Client: The target is the 30S processome protein Utp24 from a Candidatus Bathyarchaeota archaeon.

Target sequence: MPIKIILDSNFLLIPFQFGVNIFEAIEDLLDRNIEFIVLPQIIEEVKRIANGMGNDSRGAKLALKLIEERCKVLDLEGIKGLGVDESIVRAAVKLGAAVATNDKELRRKLRSKGIPTIFLRERSHLDIDGYIP

Starting binder: MSERERRRREIEEEERRLLRKMENFKEFLLDYVAKGFSPEELKELYEVIKQQIRKDLEEIERRRREQ

Folding the sequences together gives this model.
């Protein structure tokens, strides 16, 4: 049974910001079968960055391609209309998933609910906060 | 540890991060080729790589000037 990992938008940009292949890195970190999950709200956020004029717009366009190749998009009941962070928390609880994110506030919220998190350490490698059974 | 020694260590750490990032980007580019990404997508990845390397070099230069 694969481990479910929900990817935050900031995590999907890591390959293009730091050269870290997050999919291989997570697989190496956990040494388990993994299902990478992206919520529709995250896809819309990545699309917005991709269509913008910011420094991450090119990386965001490429991230959309990676989502198509490596991720399962899940549209869950009860998360429409929620903010991105609350959608991630709700989905993680419902799916029994861990969350990959560098957002310190979201990590703190997830920790308070006992949800494991994966994050980028030293701009170079991934680490885990919590336990994945 | 002196202030000067601390700054030198920080510069060396950034240099190490740059080298690691360059190796990671090489592997990522090879992966894109293997997955059959279009020439346009490969060109966009190359532009992203150049941008990130330039930023890192500018940061290292800034830190050296602060010594």

Consultant: All structures and binding outcomes here are computational estimates, and none has been measured.

Client: What does R20Q, in the binder's first helix, do?

Consultant: It is expected to make little difference. It removes a positive charge, but neither version has a reliable placement on the target, so there are no contacts to compare. The starting design remains the running best.

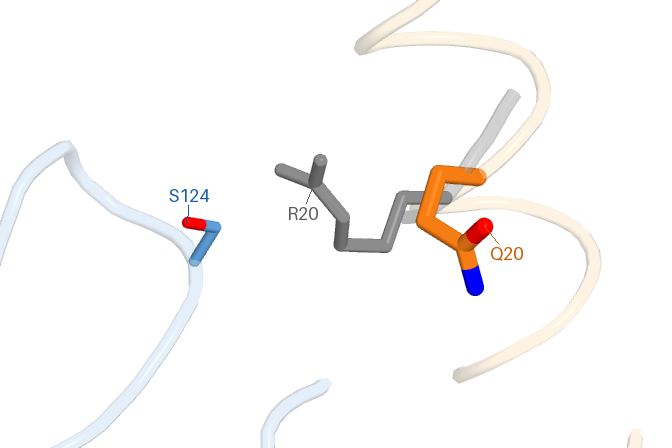
R20Q with target Ser124, showing the old side chain in gray, the new one in orange and the target in blue. The close-ups each come from a single predicted structure, whose polar contacts are dashed; the discussion ignores those that don't recur across predictions.

Client: And E44R, in the second helix?

Consultant: That is computed to be unfavorable and is dropped. The charge flips from negative to positive, but with both binding arrangements uncertain, no particular contact can be blamed.

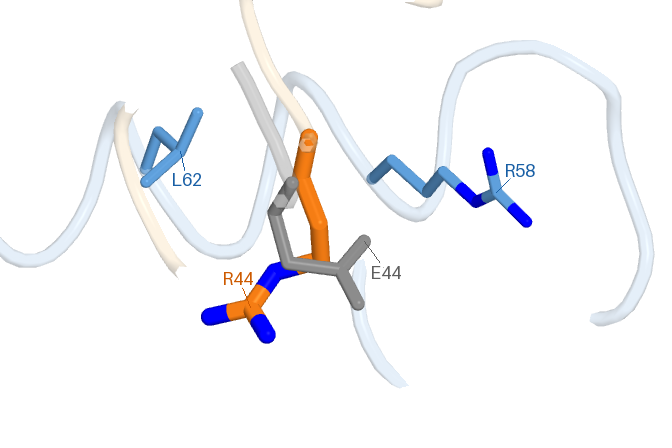
E44R with target Arg58 and Leu62.

Client: What about E41R with L45K, on the same helix?

Consultant: The modelled interaction gets weaker. An acid and a hydrophobic residue both become positively charged, and the binder still finds no convincing position. Their effects can't be separated, and neither is kept.

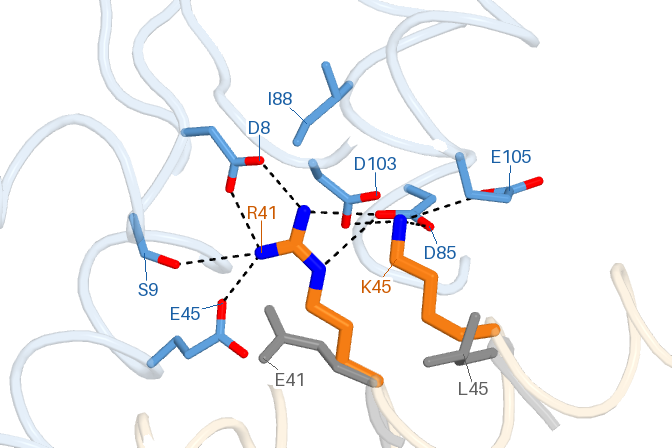
E41R and L45K, with the old binder laid onto the new pose and target residues including Asp8, Glu45, Asp85 and Asp103.

Client: Suppose that helix takes E44L and L45I instead.

Consultant: This pair is also expected to hurt. Leucine removes a negative charge, while isoleucine moves a side-chain branch closer to the backbone. There is no dependable complex to show which matters.

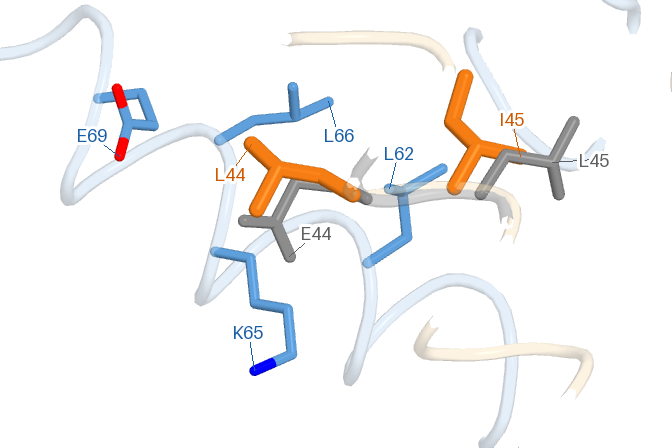
E44L and L45I, with the old binder overlaid on the new pose and target Leu62, Lys65, Leu66 and Glu69.

Client: How does E44I fare alone?

Consultant: It is computed to be unfavorable, so the starting design stands. The placement remains uncertain, but since both arginine and isoleucine do worse here, the acid of binder Glu44 may be useful.

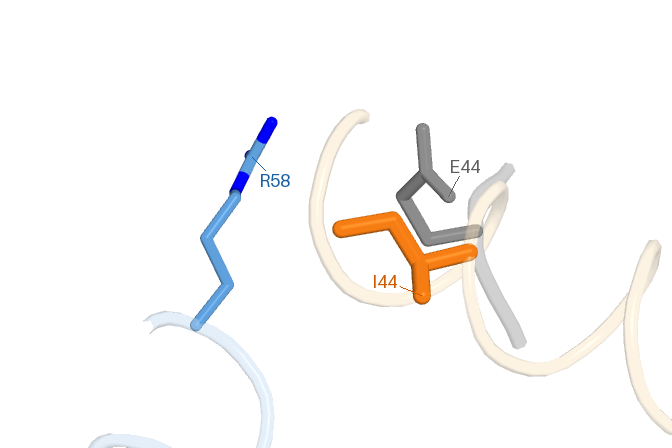
E44I with target Arg58, the old binder superimposed on the new pose.

Client: What about K21R in the first helix, with F37Y in the loop?

Consultant: The modelled interaction is about the same, and the pair is left behind. Both mutations are conservative, one preserving a positive charge and the other an aromatic ring, and the binder's position stays unresolved.

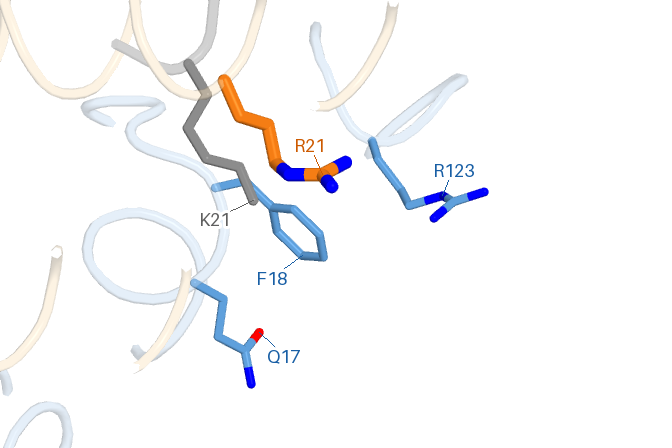
K21R with target Gln17, Phe18 and Arg123.

Client: And L29F with K35R, both in the first helix?

Consultant: Together they are expected to help, and this mutant becomes the running best. The binder now adopts a credible position. Its Arg35 lies against target Arg70 despite their shared positive charge, while its Phe29 makes no consistent target contact. Arginines can stack their flat ends, and phenylalanine might act through the binder's own fold, but these are inferences, and neither mutation can be credited alone.

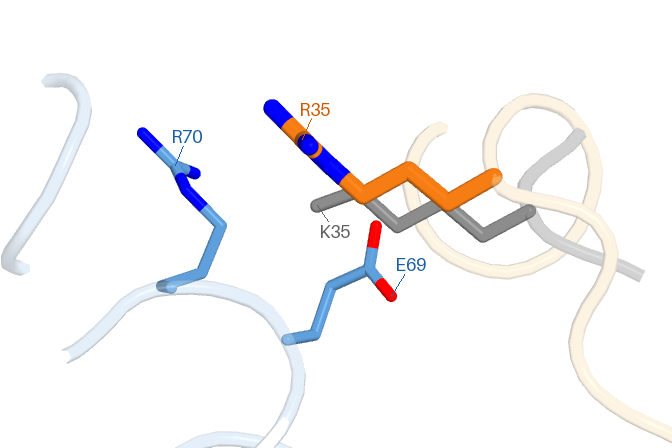
K35R with target Glu69 and Arg70.

Client: From there, what do K21A and D31E do in that helix?

Consultant: They weaken the modelled interaction and are discarded. Binder Lys21 rests against target Phe18 in the running best, and binder Asp31 sits near the similarly charged target Glu24. The mutant loses its clear placement. Alanine may be too short to reach the ring, and glutamate keeps the negative charge, so either could contribute.

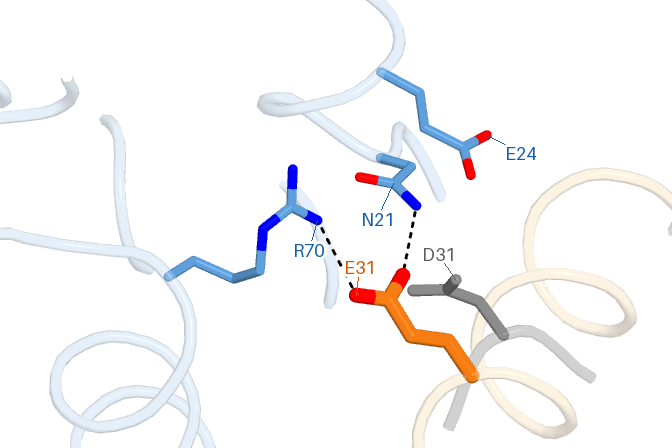
D31E with target Asn21, Glu24 and Arg70.

Client: What happens with L45G in the second helix?

Consultant: It is expected to hurt, so leucine stays. Binder Leu45 nestles against target Phe16 and Leu62, whereas the glycine mutant has no reliable position. Glycine removes the hydrophobic side chain and also tends to destabilize helices, and both effects plausibly matter.

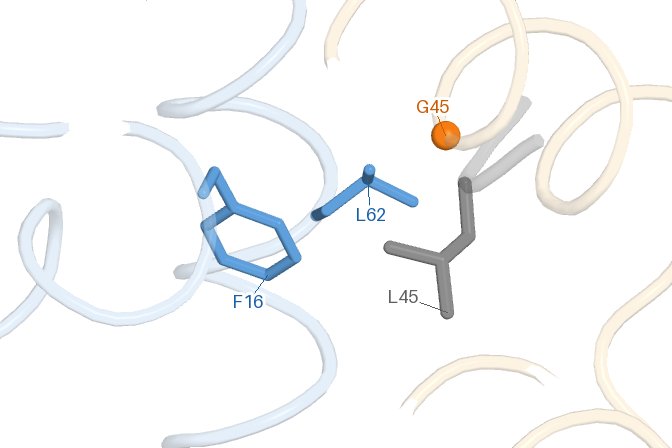
L45G with target Phe16 and Leu62.

Client: How about F28L in the first helix?

Consultant: The modelled interaction gets stronger, making this the running best. Binder Phe28 touches target Pro15, Phe16 and Asn21, and leucine keeps Pro15 and Asn21 while giving up Phe16. The contacts alone don't explain the gain, though a smaller hydrophobic group may let the helix sit more comfortably.

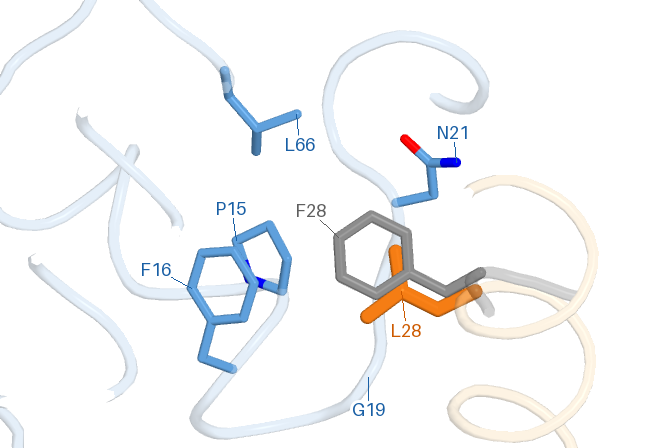
F28L with target Pro15, Phe16, Gly19, Asn21 and Leu66.

Client: And Q52E in the second helix?

Consultant: It is computed to be roughly neutral, and binder Gln52 stays. These similarly shaped side chains both lean on target Gln17. Glutamate also brings a negative charge near target Asp56, with no evident net cost.

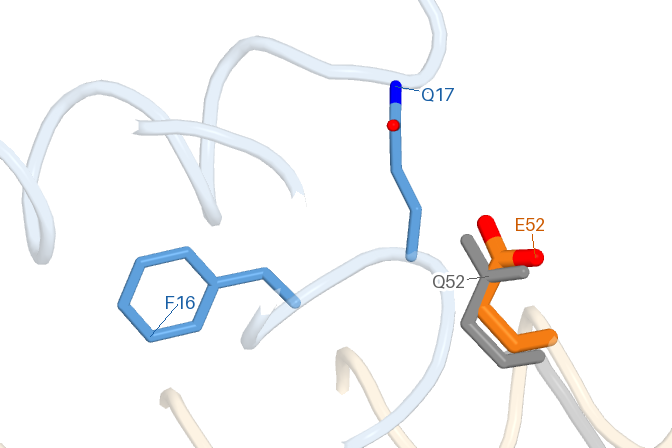
Q52E with target Phe16 and Gln17.

Client: What does R17Y do in the first helix?

Consultant: That mutation is computed to be favorable and joins the running best. Binder Arg17 places a positive charge near target Arg123. Tyrosine instead lies against that arginine and hydrogen-bonds to its backbone. The likely benefit is exchanging repulsion for a neutral ring, which suits arginine's long, flat-ended side chain.

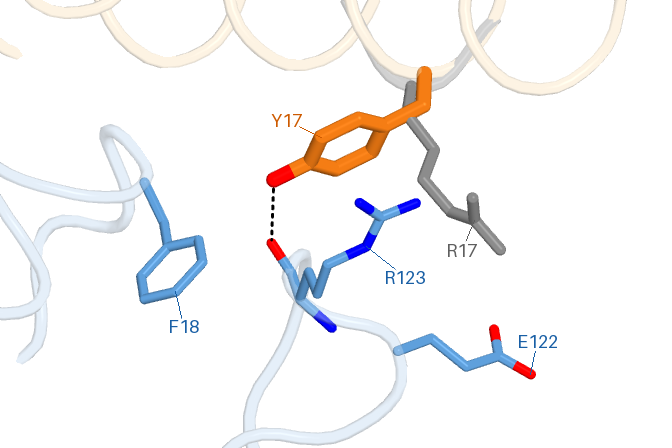
R17Y with target Phe18, Glu122 and Arg123.

Client: What about K21R with N24I, further along that helix?

Consultant: The modelled interaction gets far weaker, and neither is kept. In the running best, binder Lys21 hydrogen-bonds to the backbone of target Gln17 and rests on Phe18, while binder Asn24 sits against target Gly19. The mutant has no trustworthy placement. Branched isoleucine may fit poorly so near the target's backbone. However, the earlier neutral pair containing K21R comes from a binder with no settled position, so it doesn't clear arginine.

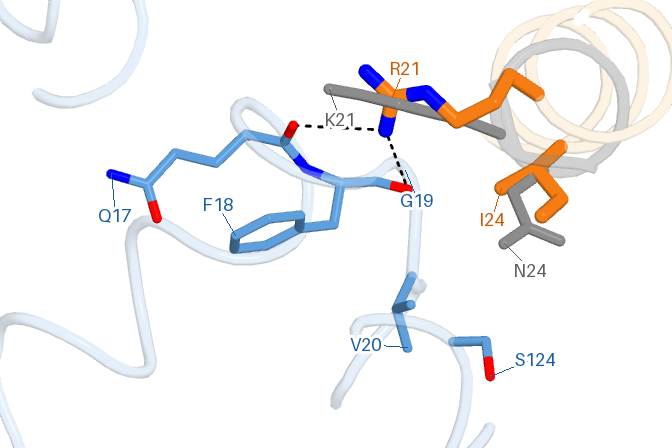
K21R and N24I with target Gln17, Phe18, Gly19, Val20 and Ser124.

Client: Returning to binder position 28, what about L28M?

Consultant: Little change is expected, so leucine stays. Methionine keeps target Pro15 and trades Asn21 for Phe16 and Gly19. Elsewhere, binder Arg35 gains packing with target Arg70 but loses a salt bridge to target Glu24, and binder Glu44 reaches target Leu62. Binder Phe25 leaves target Phe18, and binder Asp31 loses its hydrogen bond to target Asn21. The gains and losses appear to cancel.

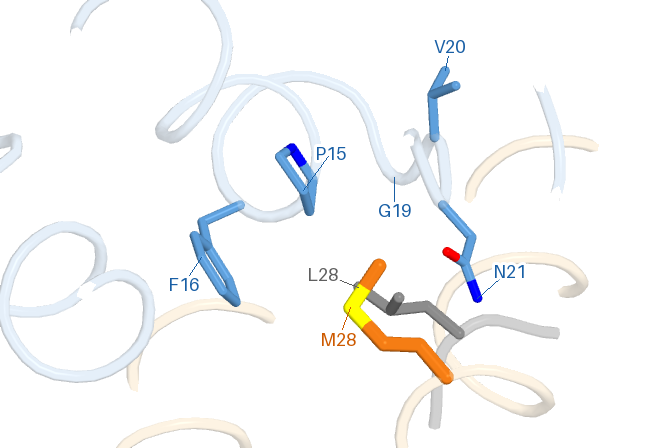
L28M with target Pro15, Phe16, Gly19, Val20 and Asn21.

Client: And F25L, one helical turn away?

Consultant: It is expected to hurt and is set aside. Binder Phe25 spans target Phe16, Phe18 and Gly19, but leucine reaches only the glycine. Losing contact with the aromatic residues probably explains the cost. The same substitution is predicted to help at binder position 28, so the preferred size depends on the local surface.

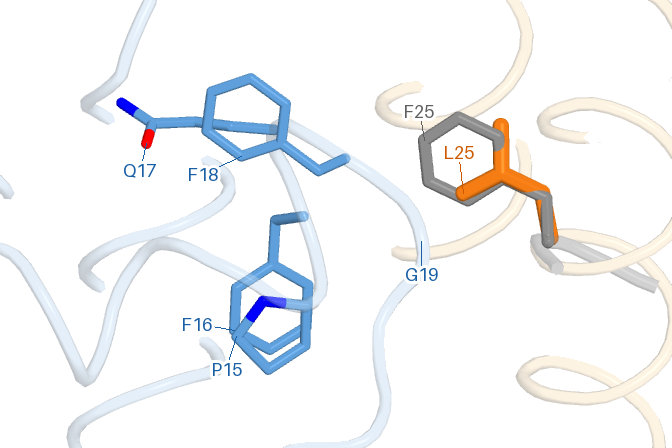
F25L with target Pro15, Phe16, Gln17, Phe18 and Gly19.

Client: What do E47K and V48I do in the second helix?

Consultant: They strengthen the modelled interaction, and both enter the running best. Binder Ile48 meets target Phe16 and Arg58, as valine does. Binder Lys47 still lies along Arg58, though now with a like charge. Binder Glu44 gains packing against that arginine, while binder Gln51 loses a hydrogen bond to the backbone of target Asn55. Isoleucine's extra carbon may fill the space better, but the contacts don't settle which mutation helps.

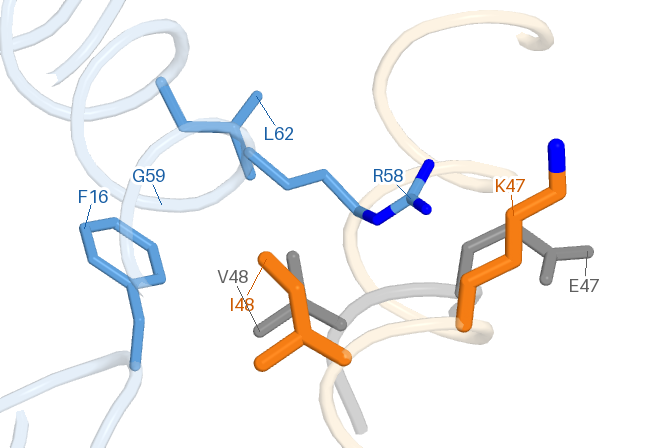
E47K and V48I with target Phe16, Arg58, Gly59 and Leu62.

Client: How does L45A fare, on the same helix?

Consultant: It is computed to be unfavorable, so binder Leu45 remains. Leucine presses against target Phe16, while alanine only grazes target Leu62. Alanine suits helices well, so its falling short, as glycine does, suggests that this position needs hydrophobic bulk.

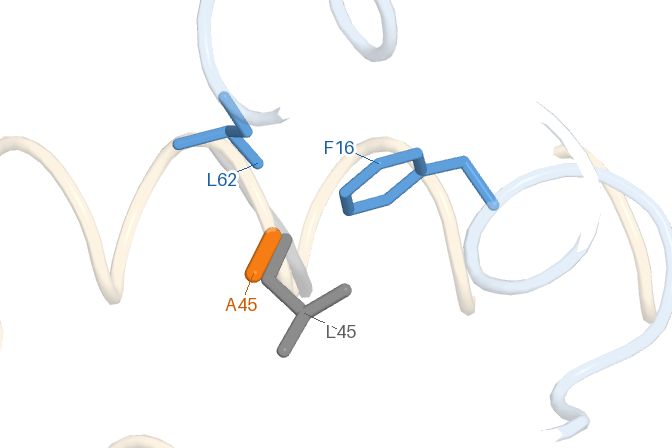
L45A with target Phe16 and Leu62.

Client: What about Y32F in the first helix, with Q51I in the second?

Consultant: The modelled interaction hardly changes, and the pair isn't adopted. Either ring at binder position 32 contacts target Phe16 and Leu66. Binder Gln51 has no consistent partner, and isoleucine merely brushes target Arg58, while binder Glu44 loses its packing against that residue.

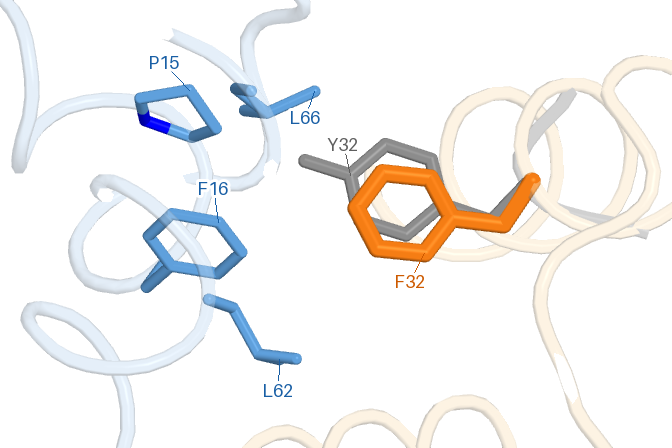
Y32F from the paired mutant, with target Pro15, Phe16, Leu62 and Leu66.

Client: And Y32F by itself?

Consultant: That is computed to be about neutral too, so binder Tyr32 stays. Phenylalanine preserves the contacts with target Phe16 and Leu66, suggesting that the ring does the work and the hydroxyl adds little.

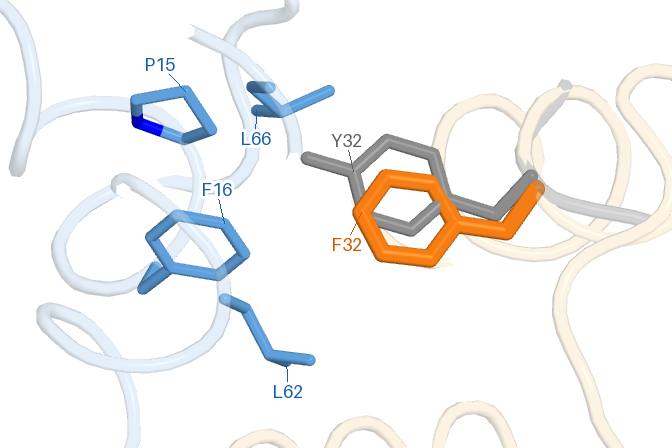
Y32F alone, with target Pro15, Phe16, Leu62 and Leu66.

Client: Which design comes out best overall?

Consultant: The one carrying R17Y, F28L, L29F, K35R, E47K and V48I. Its modelled interaction is far stronger than the starting design's, and its interface is predicted with confidence.

Final binder: MSERERRRREIEEEERYLLRKMENFKELFLDYVARGFSPEELKELYKIIKQQIRKDLEEIERRRREQ

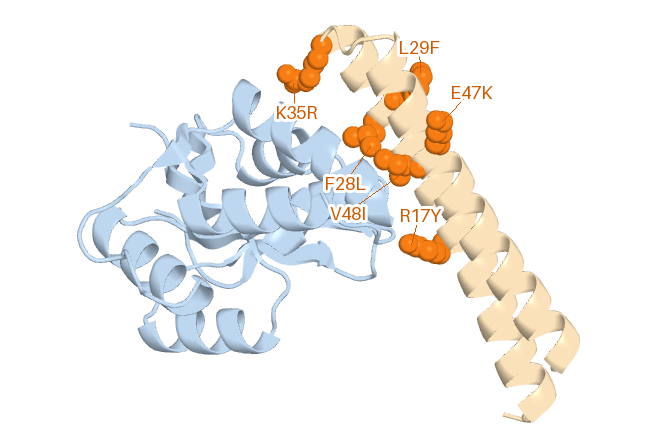
The whole final complex, with the target pale blue, the binder pale orange and side chains that differ from the start as orange spheres.

Client: So what does this target want from a binder?

Consultant: The predictions favor hydrophobic coverage of target Pro15, Phe16 and Phe18 by the binder's helices. Binder Phe25, Tyr32, Leu45 and Ile48 converge on target Phe16. On the binder, position 25 prefers an aromatic ring to leucine, 32 accepts tyrosine or phenylalanine, and 45 favors leucine's bulk. Position 28 prefers leucine to phenylalanine, with methionine about as good as leucine.

Around that core, the models favor tyrosine over arginine at binder position 17. It lies against target Arg123, although its hydrogen bond to that backbone is absent from the final model. Binder Lys21 and Asn24 look worth preserving together, as they hydrogen-bond to the backbones of target Gln17 and Ser124, respectively. Salt bridges join binder Glu14, Glu41 and Glu44 to target Arg123, Lys65 and Arg58, in that order, and binder Arg35 to target Glu24. The support for binder Phe29 with Arg35, and Lys47 with Ile48, applies only to those pairs.

The predictions argue against shrinking binder Phe25 or Leu45, against combining K21R with N24I or K21A with D31E, and, less certainly, against replacing binder Glu44 with a positive or hydrophobic residue. Some like charges persist near the target, at binder Asp31, Arg35 and Lys47, so the models seem to tolerate imperfect charge matching around a well-fitted hydrophobic core.